# Reading an antibody interface on a Thalassospira baseplate J-like protein

The target, a baseplate protein J-like domain-containing protein from Thalassospira: MGESLGGPYSAVPDWPGRDASDIGHARITAFLVLDIQQSREKAEYVRNRIISQVATADPVLPEDDIVMNAYSVSIGPVTSVIEPTIDDTGEAPVAVHTADLLAAVERRIADIGTVWSGR

The starting antibody Fv: VH: QVQLQQSGPRLVRPSQTLSLTCAISGDSITSTTAAWSWIRQSPSRGLEWLGRTYYRSSWKNDYAVSVKSRITVNPDTSRNQFTLQLNSVTPEDTALYYCARELLVREPNGLYVDYWGQGTLVTVSS VL: QSALTQPASVSGSPGQSITISCTGTSSDGGLNVPVSWYQQHPDKAPKVLLYEDKPGSSGVSSRFSGSKSGNTASLTISGLQAEDQADYHCSSRGRRRTTVFGGGTKLTVL

Predicted starting complex, target first:
Amino acid sequence: MGESLGGPYSAVPDWPGRDASDIGHARITAFLVLDIQQSREKAEYVRNRIISQVATADPVLPEDDIVMNAYSVSIGPVTSVIEPTIDDTGEAPVAVHTADLLAAVERRIADIGTVWSGR
Amino acid sequence: QVQLQQSGPRLVRPSQTLSLTCAISGDSITSTTAAWSWIRQSPSRGLEWLGRTYYRSSWKNDYAVSVKSRITVNPDTSRNQFTLQLNSVTPEDTALYYCARELLVREPNGLYVDYWGQGTLVTVSS
Amino acid sequence: QSALTQPASVSGSPGQSITISCTGTSSDGGLNVPVSWYQQHPDKAPKVLLYEDKPGSSGVSSRFSGSKSGNTASLTISGLQAEDQADYHCSSRGRRRTTVFGGGTKLTVL
Repeated sequence: MGESLGGPYSAVPDWPGRDASDIGHARITAFLVLDIQQSREKAEYVRNRIISQVATADPVLPEDDIVMNAYSVSIGPVTSVIEPTIDDTGEAPVAVHTADLLAAVERRIADIGTVWSGR
Repeated sequence: QVQLQQSGPRLVRPSQTLSLTCAISGDSITSTTAAWSWIRQSPSRGLEWLGRTYYRSSWKNDYAVSVKSRITVNPDTSRNQFTLQLNSVTPEDTALYYCARELLVREPNGLYVDYWGQGTLVTVSS
Repeated sequence: QSALTQPASVSGSPGQSITISCTGTSSDGGLNVPVSWYQQHPDKAPKVLLYEDKPGSSGVSSRFSGSKSGNTASLTISGLQAEDQADYHCSSRGRRRTTVFGGGTKLTVL
């Protein structure tokens, strides 16, 4: 049984290759549940930032993290870092595979679209 | 061959401001692959990272929580230098202070120190 | 900001391999961000050895290797030599995009 994020069609996020015991995947799940939720705009924003970073060969790093209520995300082309925005939880920063984050966010976008278009 | 040359006073009185300067040669302070930081070392606390400044579209700073209320790290692009300003010092701020270059690595995403200054021992006492 | 735990000292004889550990303090059970390693001889500034498993600068000997498993990163020095006697520090990303260091390990070559 998964945790649901605020909507009648939301459950614990699941994307191809998700492993509930992987620490990076658990952090991505928390980010989807607490920050993106059912917001198409937030999911698309994150996806677009990832696509931009993967396409860029320029060594200039993005200085501006994606900052949301629970987590902030530093996007790299292969590895990204997700950490609490406010240091009140004691949670450590976690490196995740950017491809996993992208897959998770794209699945969230598809799920939002499927729910609304199917009615 | 990046070199970092430090200067500044070695004795500071309690409640005053500690100020140190780091001159950069062999690289530009506006390099997009670098961040410019201060690290201190004492027998009781070992190495302690204090903060950084770096240029990404605009100047950015990150500071250690322990000193965040008292620290400023400023670039001086005209002299290719950066400074540490630590306000309201106490004897617990006595340490060997290093400036440093942190290399920004895209993969895996992170930072590490690839050049260190020579160190400046700063004593805070009456 | 997270602390990194290192043993206070380790020792070895010339020609041996030794390992210095660096353990994250996260209750989540992992050192989940990249780790770097530094060598510091007495009265000298530290110098970089490794970023993760790669040399941090040209000229770093291949006798230094790095690995990470779970919550622990390890620096291994093979073919121990007298000049390896020094302090060794690990470092990683801390909270709020900071950098944190371990407490340091004094290596004695017997």

The site includes a target loop running from T56 to D65, hydrophobic in its middle and acidic at its end, strand segments around T79 and E83, and a loop leading through D87 to P93. The heavy chain starts out near L61, E63 and T79, and the light chain near D65, V81, D87 and V94.

Antibody residues carry H: or L: for the heavy or light chain, and target residues have no prefix. Numbering is sequential along each chain and follows no antibody scheme. All structures and binding outcomes here are computed predictions, not measurements. Each design is made from the working design, the best so far, and compared with it.

## CDR-H3 and the light-chain loops

Problem. How would H:P108L, in CDR-H3, change the binder's engagement with the target?

Solution. It greatly strengthens predicted engagement and enters the working design. Both proline and leucine only graze T79, so direct contact does not explain the gain. Nearby, H:E107 trades its hydrogen bonds with V78 and T79 for one from its own backbone to T79, and H:N109 gains a hydrogen bond to the S74 backbone. H:R56 also comes to rest against P62. Proline restricts backbone geometry, so removing it may let the loop settle more favorably.

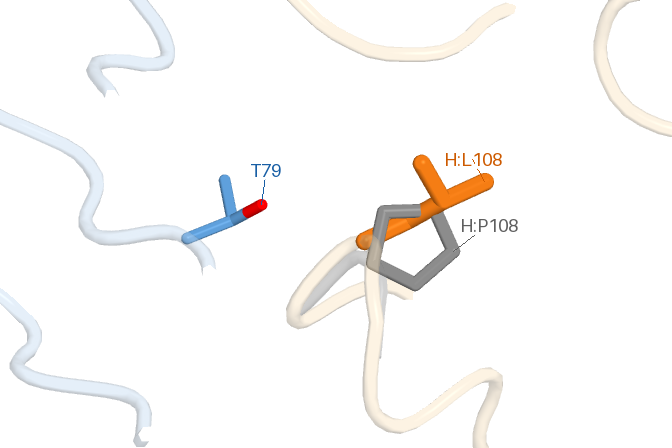
H:P108L is shown beside T79, with the old side chain gray, the new one orange and the target blue. Each close-up shows one of several predicted models, with close polar atoms joined by dashes; the discussion ignores those that don't recur across predictions.

Problem. If the L:R95S variant were made in CDR-L3, would it lose grip on the target?

Solution. No, its predicted grip stays about the same, and the working design keeps arginine. That residue forms a salt bridge with D87 and hydrogen bonds to the backbone of D87 and E91, whereas serine only brushes E83, D87 and P93. The lost bonds may be worth little because water competes for the same polar groups.

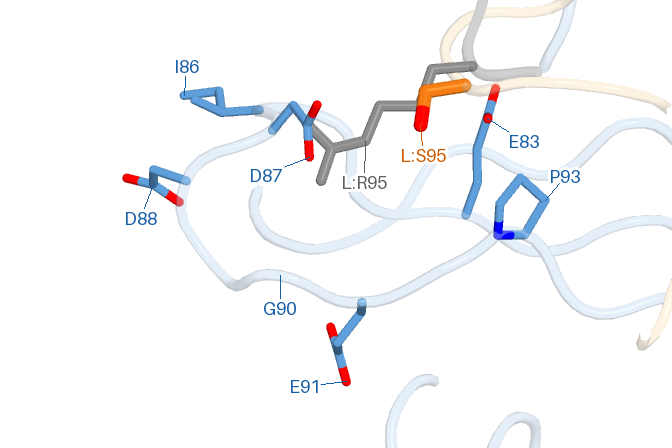
L:R95S is shown with target residues including E83, D87, E91 and P93.

Problem. Would L:S27R, in CDR-L1, be a gain or a loss for binding?

Solution. A predicted loss, so serine stays. Serine lies at the fringe of G90 and E91. Arginine reaches D87 as well, but touches all three only lightly and forms no salt bridge. These contacts do not explain the decline, though they show that nearby acids do not guarantee a partner for a positive charge.

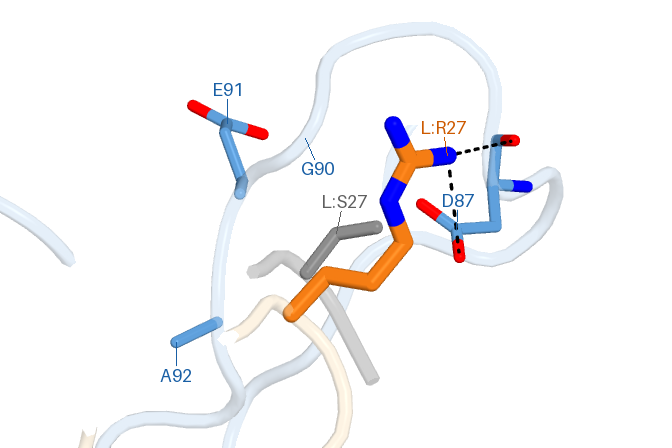
L:S27R is shown near D87, G90, E91 and A92.

Problem. How does the CDR-L1 variant L:N32F stack up against the working design on binding?

Solution. Far behind it in the prediction, and it is dropped. Asparagine fits against I23 and V94 while its backbone hydrogen-bonds to that of A95. With phenylalanine, the binder cannot be placed reliably on the target, so there are no new contacts to read. One possibility is that the ring is too bulky for a spot where two backbones must meet.

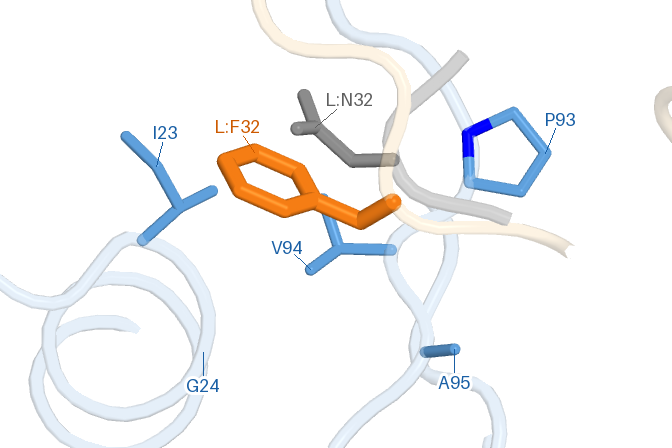
L:N32F is overlaid on the earlier design's pose, beside I23, G24, P93, V94 and A95.

## Around target L61, V81 and P93

Problem. If we introduce H:L104Y in CDR-H3, should we expect the binder to improve?

Solution. Yes, improvement is expected, and tyrosine joins the working design. Leucine contacts V60 and L61, while tyrosine spreads across P59, V60, L61 and P62. H:R106 also gains contact with A57. Aromatic rings often lie well against prolines, so broader coverage of this nonpolar stretch is a likely reason.

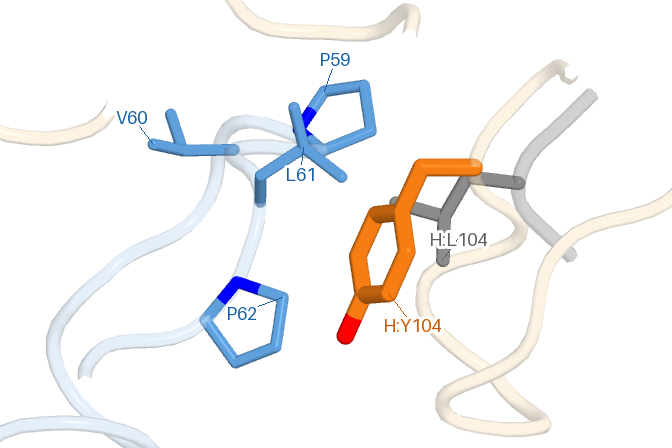
H:L104Y is shown with P59, V60, L61 and P62.

Problem. How would L:V33M in CDR-L1, together with L:R97E in CDR-L3, change engagement?

Solution. The pair weakens predicted engagement, and neither change is kept. Methionine retains valine's contacts with P93 and V94 and adds V81 and A95. Glutamate gives up arginine's salt bridge with D65 and hydrogen bond to the E63 backbone, and puts negative charge near D65 and E83. Repulsion is a plausible cause, but L:N32 also loses contact with I23, and neither change is tested alone.

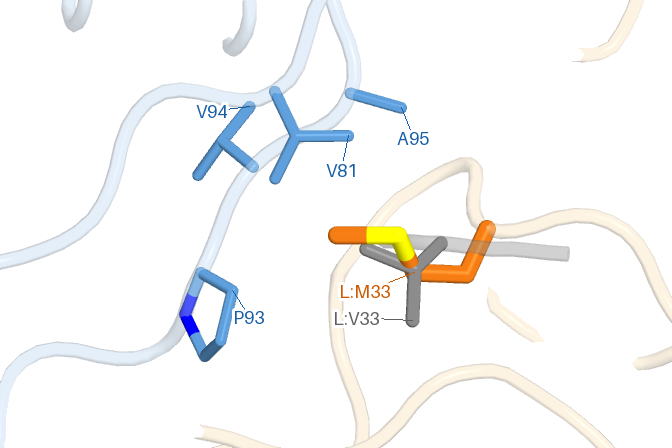
L:V33M is shown with V81, P93, V94 and A95.

Problem. Would a design carrying L:G94W in CDR-L3 lose grip on the target?

Solution. No, its modelled grip is essentially unchanged, so glycine remains. Glycine skims E83 and P93. Tryptophan lies against A92 and P93, and neighboring L:R93 gains a salt bridge with D65. There appears to be room for a large ring, but the added contacts bring no clear benefit.

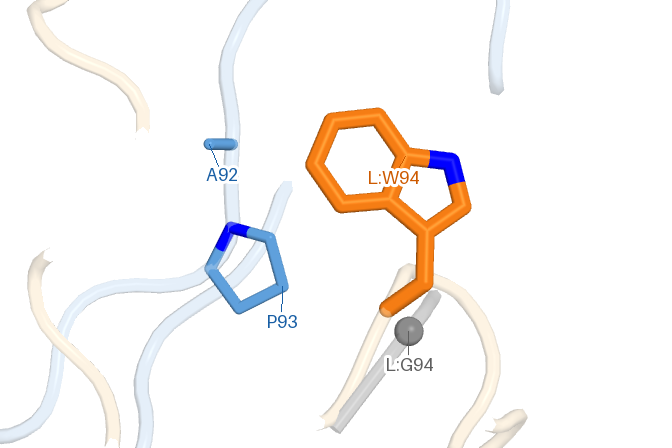
L:G94W is shown beside A92 and P93.

Problem. Would H:Y54M in CDR-H2, combined with L:R97S in CDR-L3, be a gain or a loss?

Solution. Neither one is predicted, and the working design stands. Methionine contacts L61 as tyrosine does, suggesting that either supplies enough nonpolar surface. Serine loses the D65 salt bridge and the bond to the E63 backbone, while H:K60 gains contact with D64. The bridge looks dispensable, although the two changes could be offsetting each other.

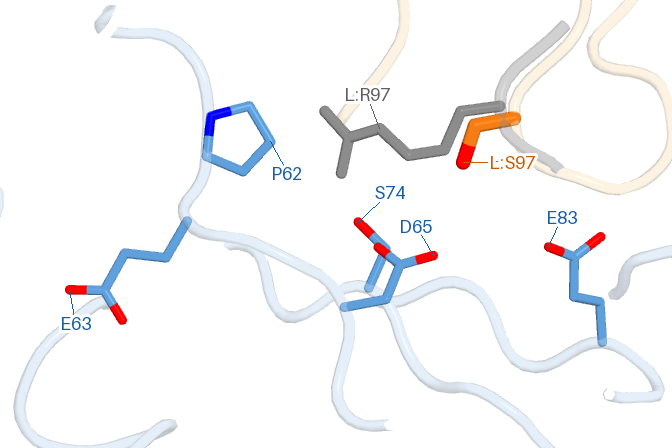
L:R97S is shown with P62, E63, D65, S74 and E83.

Problem. How does L:R93N, in CDR-L3, compare with the working design on binding?

Solution. It is predicted to fall behind, so arginine is retained. Arginine lies against V81 and pairs with E83, whereas asparagine makes no lasting target contact. The shorter, neutral side chain probably lacks both the reach and the charge for this spot. The heavy chain shifts too: H:L111 gains contact with L61, but H:R56 loses its E63 salt bridge and H:R106 loses its hold on A57.

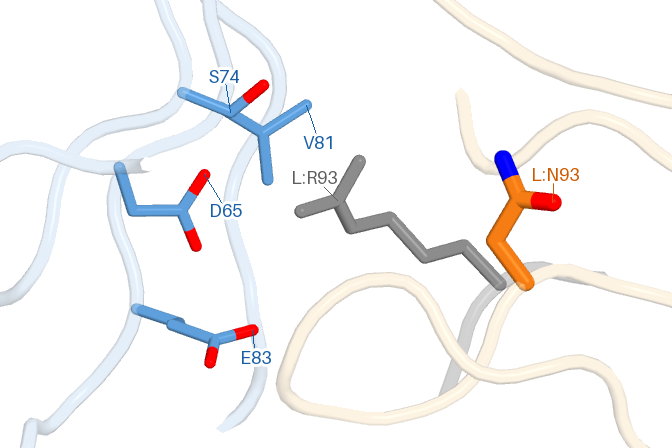
L:R93N is shown with D65, S74, V81 and E83.

## Along CDR-H3 and CDR-L3

Problem. If we introduce H:G110T in CDR-H3 and L:T99R in CDR-L3, should we expect improvement?

Solution. Yes, better binding is predicted, and both changes are carried forward. Neither position touches the target steadily, before or after. Elsewhere, H:L111 settles against L61, while H:R56 and L:R97 lose close packing with E63 and D65, respectively. An indirect effect on loop shape is possible, but the contacts establish neither the cause nor which change matters.

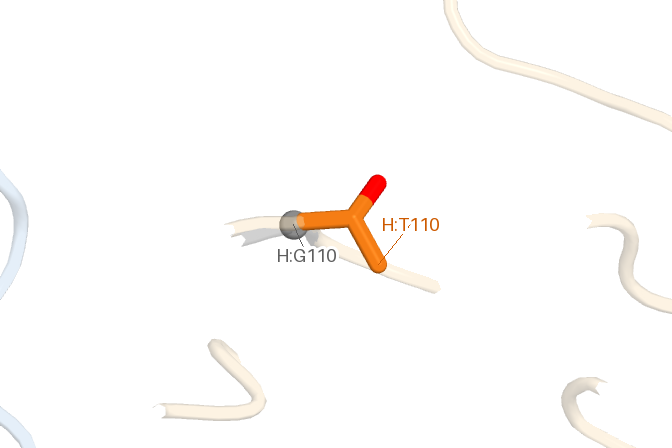
H:G110T is shown with no target residue close enough to draw.

Problem. How would L:R96Y, in CDR-L3, change engagement with the target?

Solution. It leaves computed engagement about the same and is not adopted. Both residues lie against D87 and hydrogen-bond to E83 through their own backbone. Tyrosine replaces the D87 salt bridge with a hydrogen bond to that residue's backbone. The shared contacts may matter more here than the charge.

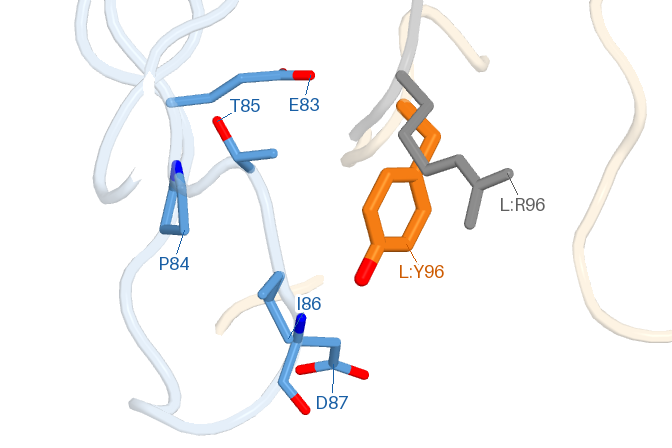
L:R96Y is shown along the target stretch from E83 to D87.

Problem. If the H:Y104K variant were made in CDR-H3, would it lose grip?

Solution. Yes, its predicted grip loosens sharply, and tyrosine stays. The ring covers P59 through P62, but lysine holds no stable contact with the target. H:R56 also loses its hydrogen bond to the L61 backbone, and H:R106 loses its contacts with A57. The order of tyrosine, then leucine, then lysine fits a surface that rewards broad nonpolar coverage and offers little to compensate for burying a charge.

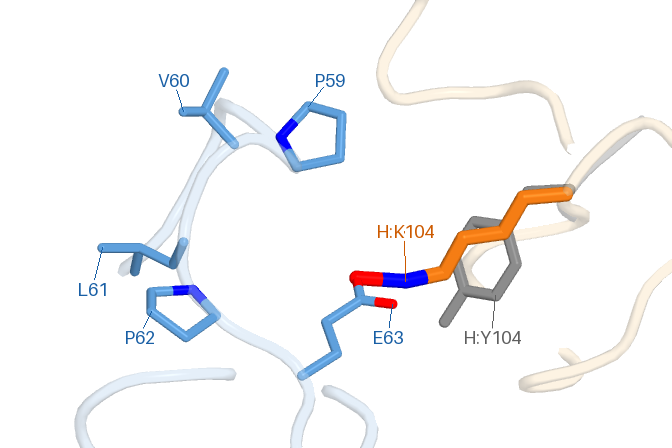
H:Y104K is shown with P59, V60, L61, P62 and E63.

## The acidic stretch from E63 to D65

Problem. Would L:R97Q, in CDR-L3, be a gain or a loss for binding?

Solution. Neither, by prediction, so the working design is unchanged. Glutamine replaces the D65 salt bridge with a hydrogen bond to the same residue. Taken with the serine design, this suggests that positive charge is optional here. Of the designs that vary this position, only the one containing glutamate declines.

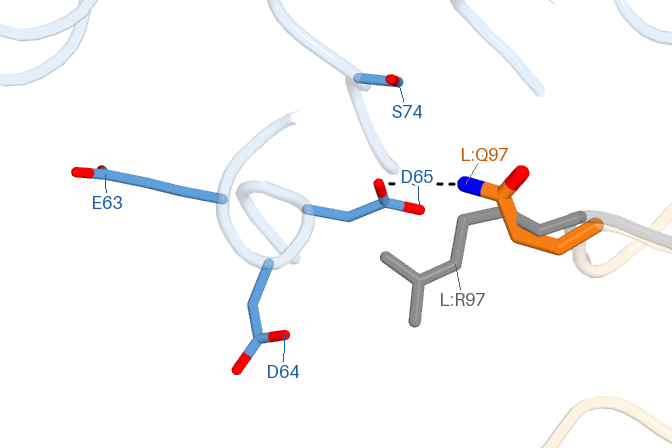
L:R97Q is shown with E63, D64, D65 and S74.

Problem. How does a design with H:Y55L and H:K60D, both in CDR-H2, stack up against the working design?

Solution. Roughly level in predicted binding, and neither change is kept. Tyrosine and leucine both just brush L61. Aspartate replaces lysine's salt bridge with a like charge near D64, and H:Y104 loses contact with P59. Meanwhile, H:R56 moves its salt bridge from E63 to D64 and its hydrogen bonding from the L61 backbone to those of P62 and E63. That rearrangement may cushion the repulsion.

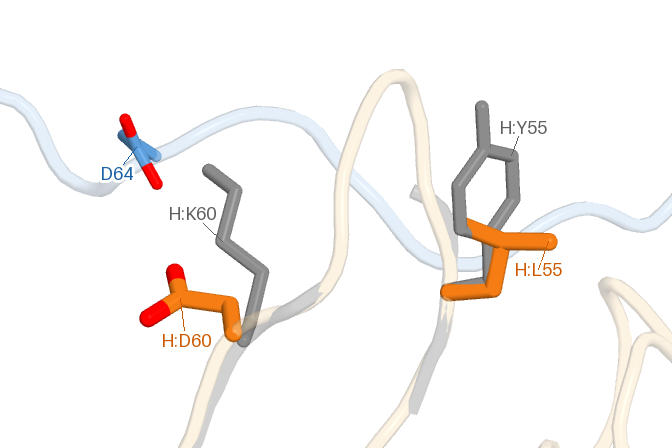
H:K60D and H:Y55L are shown with D64.

## The interface as a whole

The best design carries H:L104Y, H:P108L, H:G110T and L:T99R. It is predicted to bind far better than the start, with a confidently modelled interface.

Its sequence: VH: QVQLQQSGPRLVRPSQTLSLTCAISGDSITSTTAAWSWIRQSPSRGLEWLGRTYYRSSWKNDYAVSVKSRITVNPDTSRNQFTLQLNSVTPEDTALYYCARELYVRELNTLYVDYWGQGTLVTVSS VL: QSALTQPASVSGSPGQSITISCTGTSSDGGLNVPVSWYQQHPDKAPKVLLYEDKPGSSGVSSRFSGSKSGNTASLTISGLQAEDQADYHCSSRGRRRTRVFGGGTKLTVL

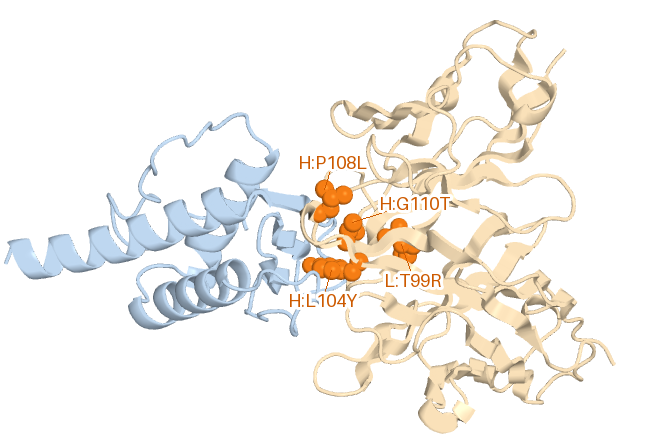
The whole final complex is shown with the target pale blue, the binder pale orange and the side chains that differ from the start as orange spheres.

The predictions favor an aromatic side chain at H:104 covering P59 through P62, with H:Y54, H:R56 and H:L111 also gathered around L61. In the rest of CDR-H3, H:R106, H:E107 and H:N109 supply hydrogen bonds, and leucine is preferred to proline at H:108. H:T110 and L:R99 are favored as a pair, despite making no steady target contact.

On the light chain, the predictions favor a compact asparagine at L:32, whose backbone pairs with A95, and a long, positive arginine at L:93 beside V81. The arginines at L:95, L:96 and L:97 face acidic residues, but each tolerates a neutral replacement on its own.

The choices to avoid are lysine at H:104, phenylalanine at L:32, asparagine at L:93, arginine at L:27, and methionine at L:33 combined with glutamate at L:97. Although the site is rich in acids, the predictions favor fitting its nonpolar patches and backbone over simply adding positive charge.